# Substitutions in a minibinder against a PITH domain-containing protein

A glutamate on one of the target's helices lay among aromatic and basic side chains of the starting minibinder. It belonged to an acidic stretch beside a strand and a proline-rich loop, the main features of this site on a PITH domain-containing protein from Saccharomycetales. All structures and outcomes here were computed rather than measured, with each effect judged by comparing predicted interfaces.

Target sequence: MSCQHEHDHAPPPLPTNASQNLHSRIDTHRVTALNLANPTEELAHLFRNPADRNKLVPVTKSDADAQLIINIPFTNSSVKLFSIIIRSNGSDYCPRHIKLYKNDKQIDFDTNKKPLYTLEHPRVGVMYNDEEDMPESVDDEDSFVEHFLPRHKFSGVQQLTLLIEDAYGDEDETWLHYIELRGEATDLSKDPVITIYESAANPADHKKVENELKNTMGI

Starting binder: GSTKYYVYGDDDGYYYLYVHNPNGTSYRRRFRAPFSPKAHYETASTEEEAIELLRELIREARERQ

A model of the two together, with the target as the first chain:
């Protein structure tokens, strides 16, 4: 865009879409957590297939207080993250401040390292505070929140840490239902890139710069 | 500065609420629409105003059948 509209409000950030879901790149069975109340094997449900995104059970809960650390490894991949979609509790167990770290498996609650980025999750989510009353699934599209990430900071990610620092209520719990990461992935293959010059190939027959690449210049 | 609220449709069956905070963080929520909304872009000064705009857009879309 050759002209900047400083009088207009900033447009929304670059959009994401479902095809950018990194679900297949998350090593869901190697996700780990600190201060988790659930059996560890239940963490995989937090990163369930998007076809099951409306499923609420099992809910992922913090244990001793509202703090929770989740370590998310990618399978033989380096990713560039665009956004994180969270479906959480929308009431007293709703997470609020979430610190993000990359490529550091040693993050704990005593860590002094400055986070790469800090999110504030709105008090939005699923309005069930009792597992006994919780339906198996709910189709409330407005309970999902997509947090946009500064893409230049979230490149080269082989492992992502979420540190939930607190929740909105006075209760000592955080409840999460679904997490989706959107972005682009590159395999960490060690195979060399073999460049073959083909004399018959047209040198620039196809520019794939963005055909409908509409930059909604977000931030 | 203040938090800014944006309401828009994107021809994908949803209306969106986009929130941009003074510290540079941002997020969006989406609301199911009866038909693919026309490309649409409005701003609001509060979350309540933005939600009301979204509810009105969805109500009007349902009435048009």
């Amino acid at each position: 865009m050759s002209c900047q509209h400083e009088h207009d409000h900033a447009p929304p950030p670059l959009p994401t879409n479902a095809s950018q879901n990194l679900h297949s790149r998350i090593d869901t069975h190697r996700v780990t957590a600190l201060n988790l109340a659930n059996p560890t094997e239940e963490l995989a449900h937090l990163f369930r297939n998007p076809a099951d995104r409306n499923k609420l059970v099992p809910v992922t809960k913090s244990d001793a207080d509202a703090q929770l650390i989740i370590n998310i490894p990618f399978t033989n991949s380096s990713v560039k993250l665009f956004s994180i979609i969270i479906r959480s509790n929308g009431s007293d167990y709703c997470p609020r401040h979430i610190k993000l770290y990359k490529n550091d498996k040693q993050i704990d609650f005593d860590t002094n390292k400055k986070p790469l980025y800090t999110l504030e999750h709105p008090r939005v989510g699923v309005m069930y505070n009792d597992e006994e009353d919780m339906p198996e699934s709910v189709d409330d599209e407005d309970s999902f929140v997509e947090h946009f990430l500064p893409r230049h900071k979230f490149s080269g990610v082989q492992q992502l840490t979420l540190l939930i620092e607190d929740a909105y209520g006075d209760e000592d719990e955080t409840w999460l239902h679904y997490i989706e990461l959107r972005g682009e992935a590159t395999d960490l293959s060690k195979d060399p890139v073999i460049t073959i010059y083909e004399s018959a190939a047209n040198p620039a027959d196809h520019k794939k710069v963005e055909n409908e690449l509409k930059n909604t210049m977000g931030i | 500065g203040s938090t800014k609220y944006y309401v828009y449709g994107d021809d994908d069956g949803y209306y969106y609420l986009y929130v941009h905070n003074p510290n540079g963080t941002s997020y969006r929520r989406r609301f199911r629409a009866p038909f693919s909304p026309k490309a649409h872009y409005e701003t609001a000064s509060t979350e309540e105003e933005a939600i009301e705009l979204l509810r009105e857009l969805i109500r009007e879309a349902r009435e048009r059948q």

The glutamate was target E141. The binder's third strand ran past it, forming backbone hydrogen bonds with target E146 and F148. Each trial made one substitution in the current lead, initially the starting binder.

## Trial 1. Position 30

R to N at position 30 was predicted to weaken binding. On the third strand, R30 had packed against target E141 and formed a salt bridge with it, despite lying near the positive target residues R53 and R182. The shorter, neutral asparagine offered E141 only a hydrogen bond. The lost charge pairing probably outweighed both the relief from repulsion and a new contact between binder Y6 and target A10.

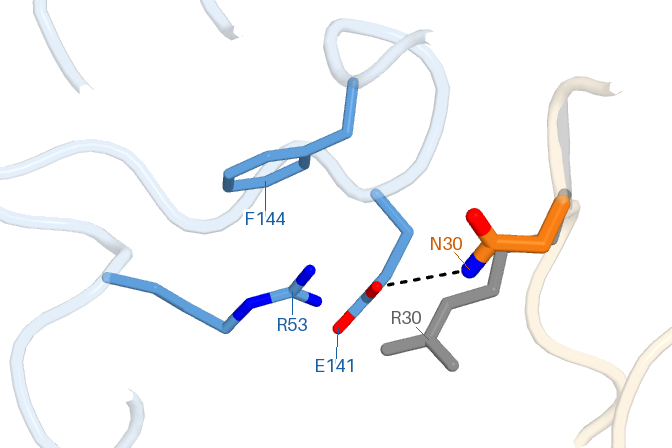
R to N at position 30 near target R53, E141 and F144, with the old side chain gray, the new one orange and target residues blue. Dashes in these pictures mark polar contacts in a single prediction; the text goes by what most predictions agree on, which may be fewer bonds.

## Trial 2. Position 29

Predicted binding was essentially unchanged by R to L at position 29. This third-strand arginine had rested on target V124 and hydrogen-bonded to the backbone of D142. Leucine gave up that bond but packed on both V124 and V145, and the pose shifted, bringing binder R30 against target F144 and binder R32 near target R53. Added hydrophobic contact may have offset the loss. The current lead kept R29.

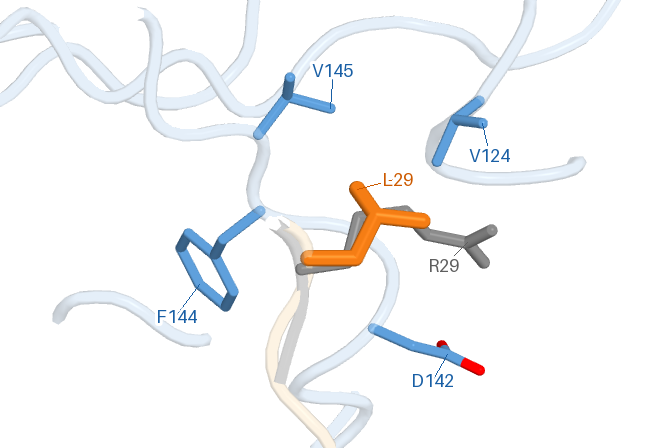
R to L at position 29, with target V124, D142, F144 and V145.

## Trial 3. Position 31

F to H at position 31 made no appreciable difference to predicted binding. Either ring packed against target D142 from the third strand, and in the variant binder R29 gained a salt bridge to that aspartate. A smaller, more polar ring thus seemed acceptable beside the acidic helix, but it brought no advantage, and F31 stayed.

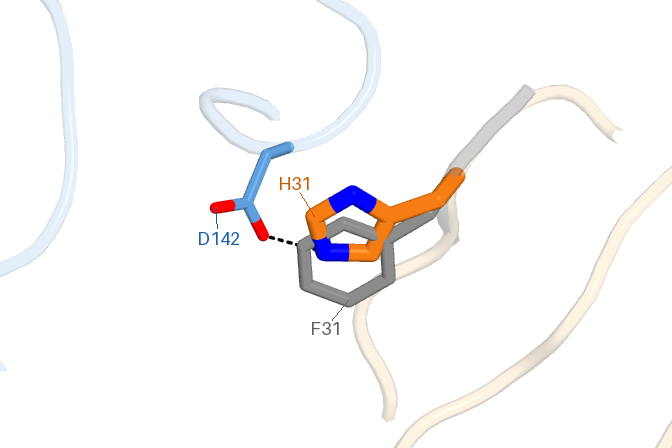
F to H at position 31, with target D142.

## Trial 4. Position 6

With Y to H at position 6, binding was predicted to remain about the same. Tyrosine, on the first strand, only grazed target H9 and A10, and histidine did likewise. So marginal a contact presumably left little to gain or lose. The substitution was not adopted.

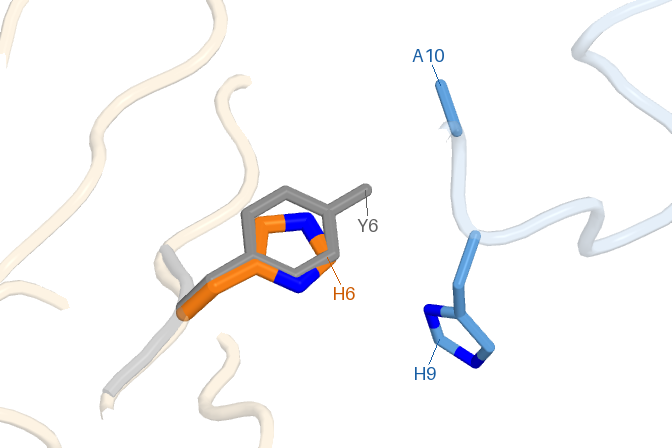
Y to H at position 6, with target H9 and A10.

## Trial 5. Position 29

R to E at position 29 was predicted to weaken binding greatly. Glutamate still touched target V124 but lost the hydrogen bond to the D142 backbone, and binder R28 lost its bond to the backbone of target T16. Leucine had done without the D142 bond at no evident cost, so a likelier cause was negative charge brought near an acidic region, with no extra hydrophobic packing in return.

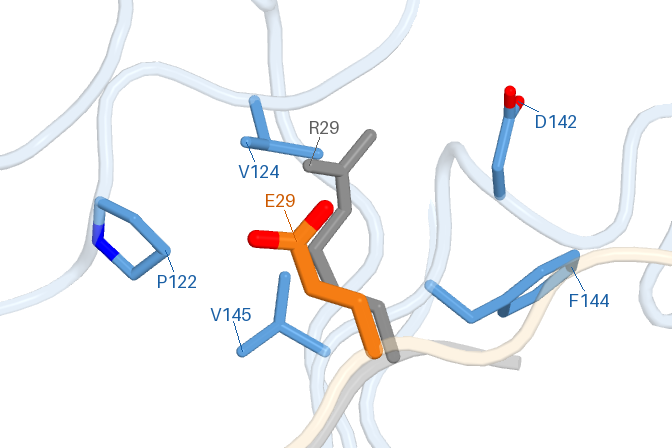
R to E at position 29, with target V124, D142 and V145 among the surrounding residues.

## Trial 6. Position 27

The substitution Y to S at position 27 left predicted binding about level. From the third strand, tyrosine had spread across target P122, V145 and H147, whereas serine reached only H147. The contacts did not explain why so much packing could be spared, a reminder that a prominent side chain need not be essential. The current lead retained Y27.

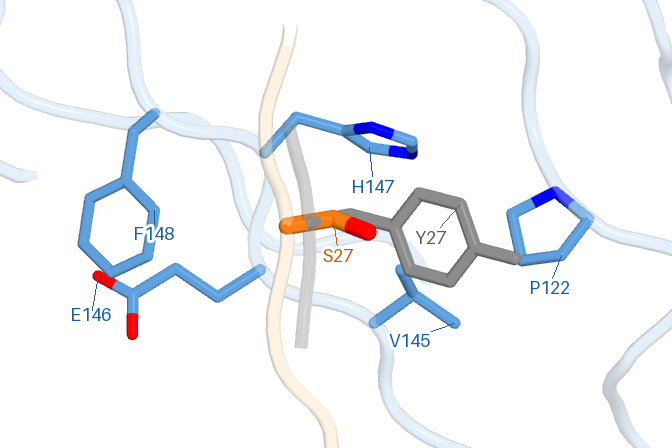
Y to S at position 27, with target P122, V145 and H147 among the residues shown.

## Trial 7. Position 14

Binding was predicted to weaken with Y to N at position 14. The tyrosine, on the second strand, had packed against target E141, but asparagine made no lasting contact. The pose shifted, binder R30 stopped packing on E141, and binder R32 lost its salt bridges to target D139 and E141. The ring may have helped hold the acidic stretch against these arginines.

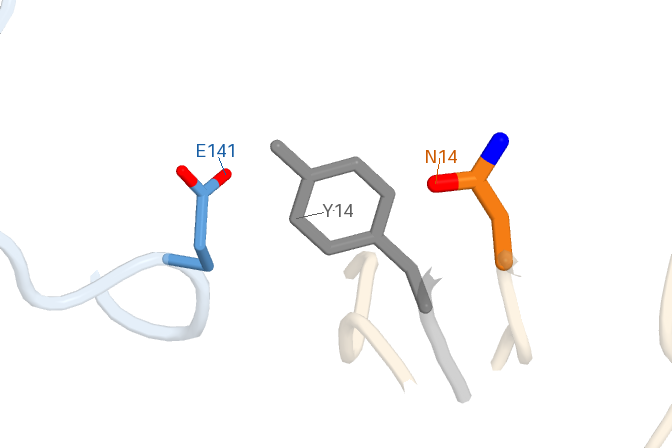
Y to N at position 14, with target E141.

## Trial 8. Position 29

R to V at position 29 was predicted to weaken binding sharply. The complex could not be placed with confidence, so nothing reliable could be said about what replaced arginine's contacts with target V124 and D142. Hydrophobicity alone evidently did not suffice. Valine is shorter than leucine and branches nearer the backbone, so it may have lacked the necessary reach.

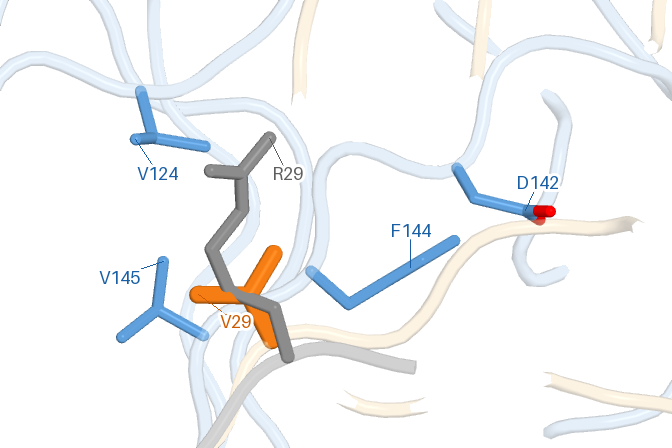
R to V at position 29, with target V124, D142, F144 and V145.

## Trial 9. Position 20

H to K at position 20 was predicted to strengthen binding. Neither side chain made a persistent target contact from this second-strand position, although the pose shifted. Lysine is more flexible and more reliably positive than histidine, which might suit an acidic site, but the contacts did not account for the gain. The variant became the current lead.

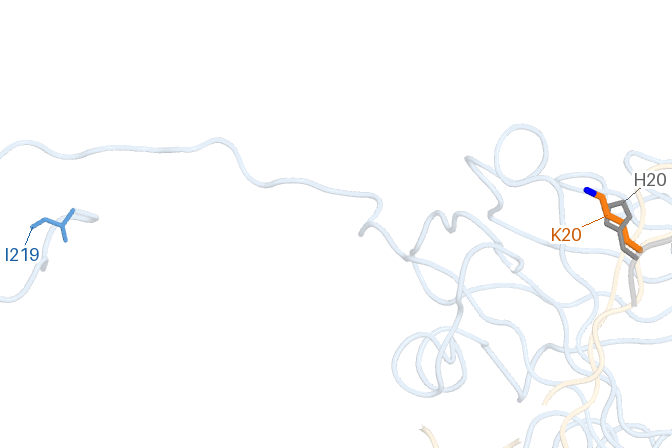
H to K at position 20, with target I219.

## Trial 10. Position 26

Predicted binding held steady after S to A at position 26. Serine's link to the target was a backbone hydrogen bond from the third strand to F148, and alanine preserved it through a shift in pose. The hydroxyl therefore appeared dispensable, as is reasonable for a residue that interacts through its main chain. S26 remained in the current lead.

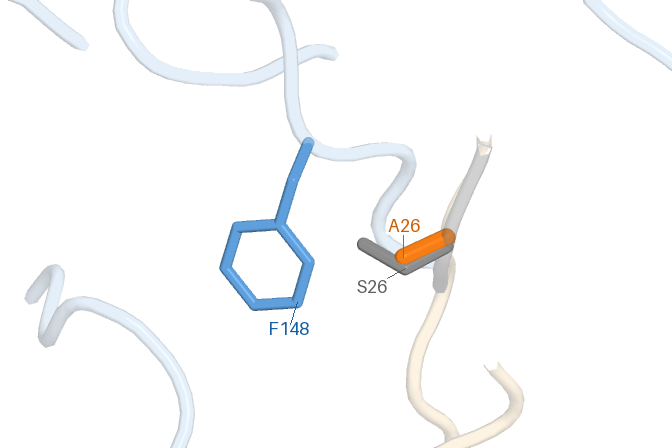
S to A at position 26, with target F148.

## Trial 11. Position 54

The substitution L to I at position 54 was predicted to strengthen binding. This residue lay in the binder's helix and had no stable target contact in either form. The pose shifted, and binder R30 no longer sat close to the like charge of target R182. Altered packing within the binder may have eased that repulsion, though the link was uncertain. The new current lead carried both K20 and I54.

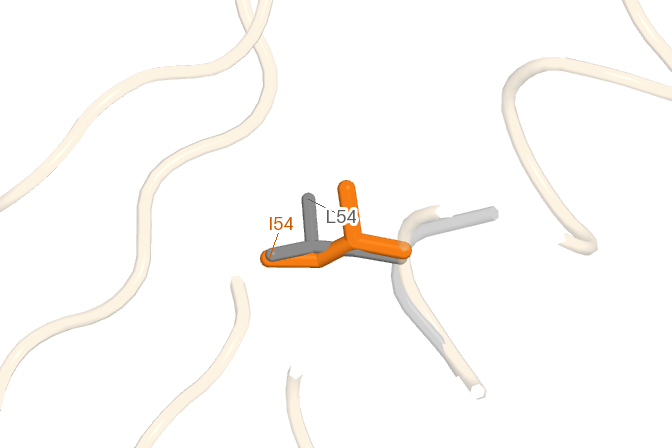
L to I at position 54, with no target residue close enough to be drawn.

## Trial 12. Position 26

S to F at position 26 was predicted to weaken binding. Phenylalanine kept the backbone bond to target F148 and added packing on P12, P13 and F148, while binder K4 gained a salt bridge to target D8. However, the pose shifted, binder Y6 and Y8 left target P11 and P13 respectively, and binder R30 again approached target R182. The bulky ring probably disturbed a fit that had accommodated serine or alanine.

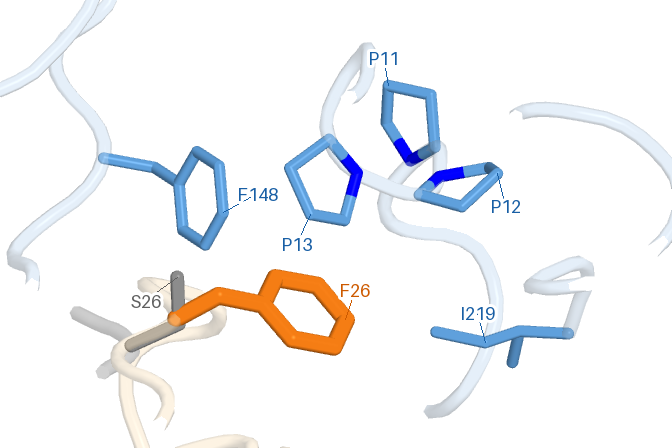
S to F at position 26, with the old binder laid onto the new pose beside target P11, P12, P13 and F148.

## Trial 13. Position 30

Weaker binding was predicted for R to Y at position 30. Tyrosine packed on and hydrogen-bonded to target E146, and its backbone bonded to that of D142. Binder Y14 also gained a hydrogen bond to target E141. Yet arginine's packing and salt bridge with E141 were gone, as with asparagine, suggesting that neutral hydrogen bonds were a poor exchange for this charge pair.

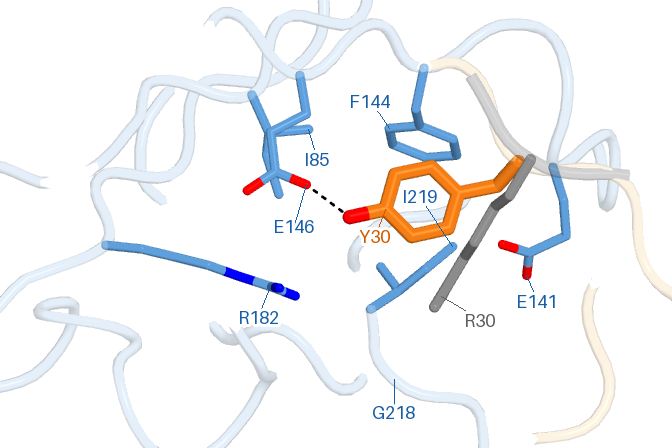
R to Y at position 30, with target E141, F144, E146 and R182 among its neighbors.

## Trial 14. Position 26

S to P at position 26 was predicted to weaken binding. A backbone bond to target F148 survived, but the pose shifted. Binder T25 gained contacts with target Y117 and H147, and binder Y8 with target P12, while binder Y6 lost target P11. These exchanges offered no clear explanation. Proline restricts the backbone and has no amide hydrogen, so it may have strained the strand.

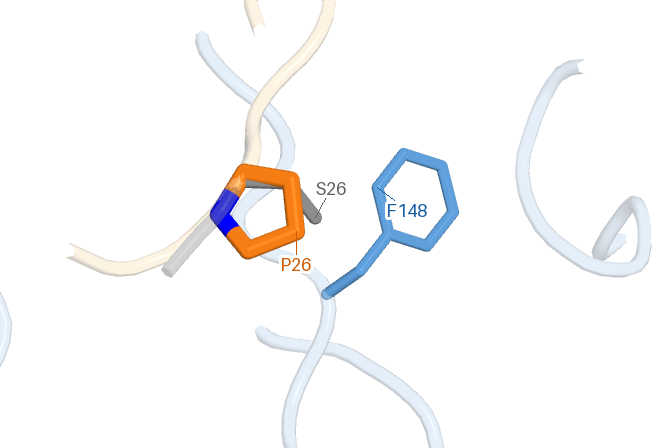
S to P at position 26, with target F148.

## Trial 15. Position 14

For Y to K at position 14, the prediction was a large weakening of binding. Lysine still packed on target E141 but formed no salt bridge with it. Binder R30 gained a backbone bond to target D142, while binder R28 lost its hydrogen bond to target T16 and binder Y8 left target P13. Together with asparagine, this suggested that a flat ring mattered more here than complementary charge.

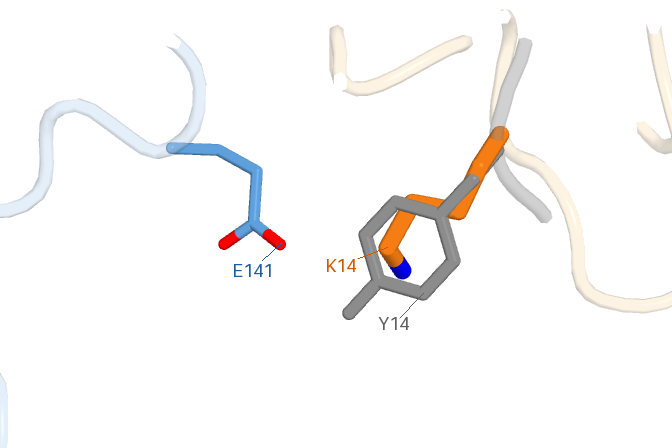
Y to K at position 14, with target E141.

## Trial 16. Position 32

Binding was predicted to weaken when the substitution was R to H at position 32. This third-strand arginine had formed salt bridges with target D139 and E141, whereas histidine merely packed on E141. Binder R30 also moved near target R182, and binder Y8 lost target P13. Shorter and mostly uncharged, histidine was probably unable to span the acidic side chains.

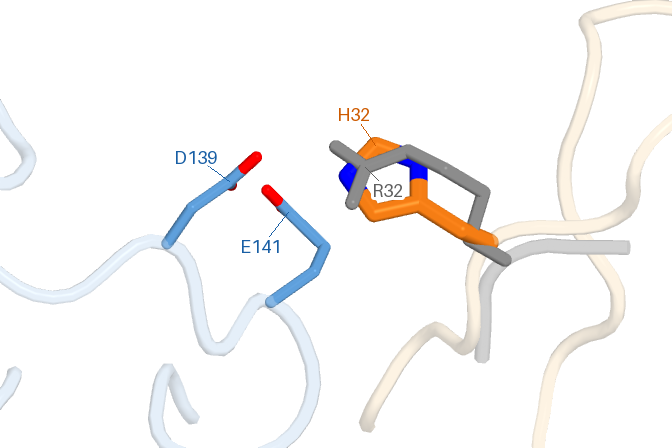
R to H at position 32, with target D139 and E141.

## Trial 17. Position 28

R to E at position 28 was predicted to weaken binding. Glutamate preserved the third strand's backbone bond to target E146 and the packing on F148. It lost arginine's hydrogen bond to target T16, however, and turned the salt bridge with E146 into a meeting of like charges. These changes probably outweighed the removal of a positive charge near target R182. Binder Y8 again left target P13.

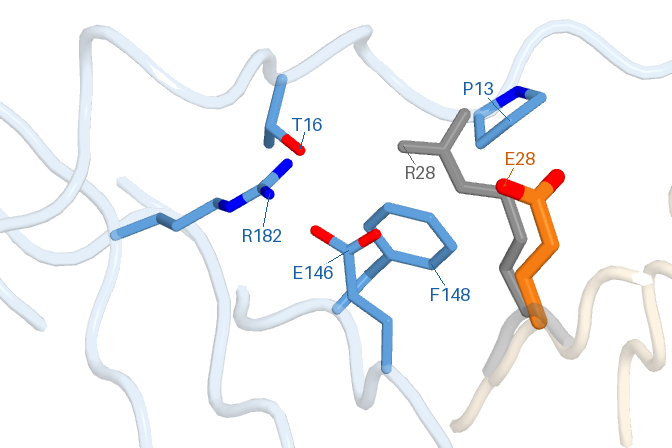
R to E at position 28, with target T16, E146, F148 and R182 among the residues shown.

## Trial 18. Position 14

Y to F at position 14 had little effect on predicted binding. Phenylalanine packed on target E141 as tyrosine had, implying that the ring mattered more than the hydroxyl. Binder Y6 and Y8 lost target P11 and P13 without evident penalty, so similar losses were unlikely to explain earlier outcomes by themselves. The current lead kept Y14.

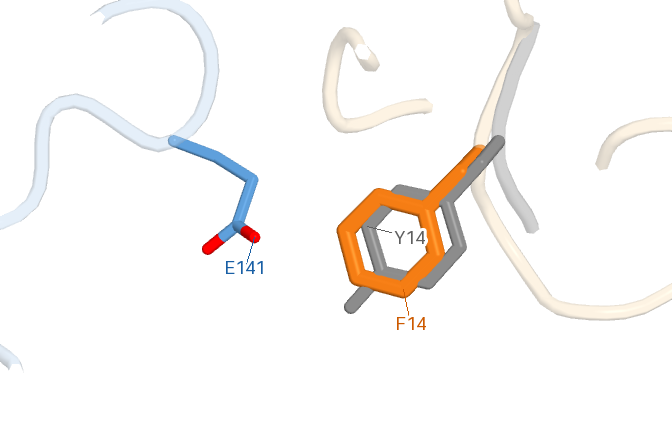
Y to F at position 14, with target E141.

## The final design

The best design combined H to K at position 20 with L to I at position 54. It was predicted to bind much more strongly than the starting binder, and its interface was modelled with confidence. Neither substituted residue made a steady target contact, but in this complex binder Y6, Y8 and H40 packed along the target's N-terminal region, between H7 and P13.

Final binder: GSTKYYVYGDDDGYYYLYVKNPNGTSYRRRFRAPFSPKAHYETASTEEEAIELIRELIREARERQ

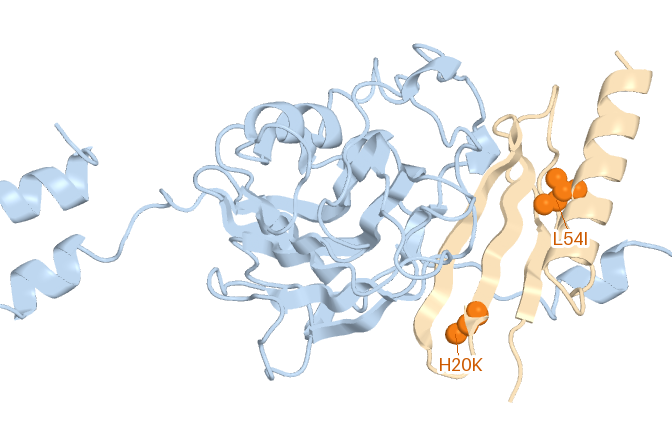
The whole final complex, with the target pale blue, the binder pale orange and the side chains that differ from the start as orange spheres.

## What the target wants from a binder

The predictions favored a binder strand paired with the backbone of target E146 and F148 and carrying long, positive side chains: R28 for target T16 and E146, R30 for E141, and R32 for D139 and E141. They also favored an aromatic ring, Y or F, at binder position 14 against target E141. Position 29 accepted R or L beside target V124, and position 26 suited a small residue, S or A. Positions 6, 27 and 31 tolerated the single alternatives tried, while K20 and I54 appeared to help indirectly.

The predictions argued against negative charge at binder positions 28 and 29, valine at 29, neutral replacements at 30 and 32, loss of the ring at 14, and bulk or proline at 26. New contacts elsewhere did not make up for giving away the charge pairs and aromatic packing at the target's acidic residues.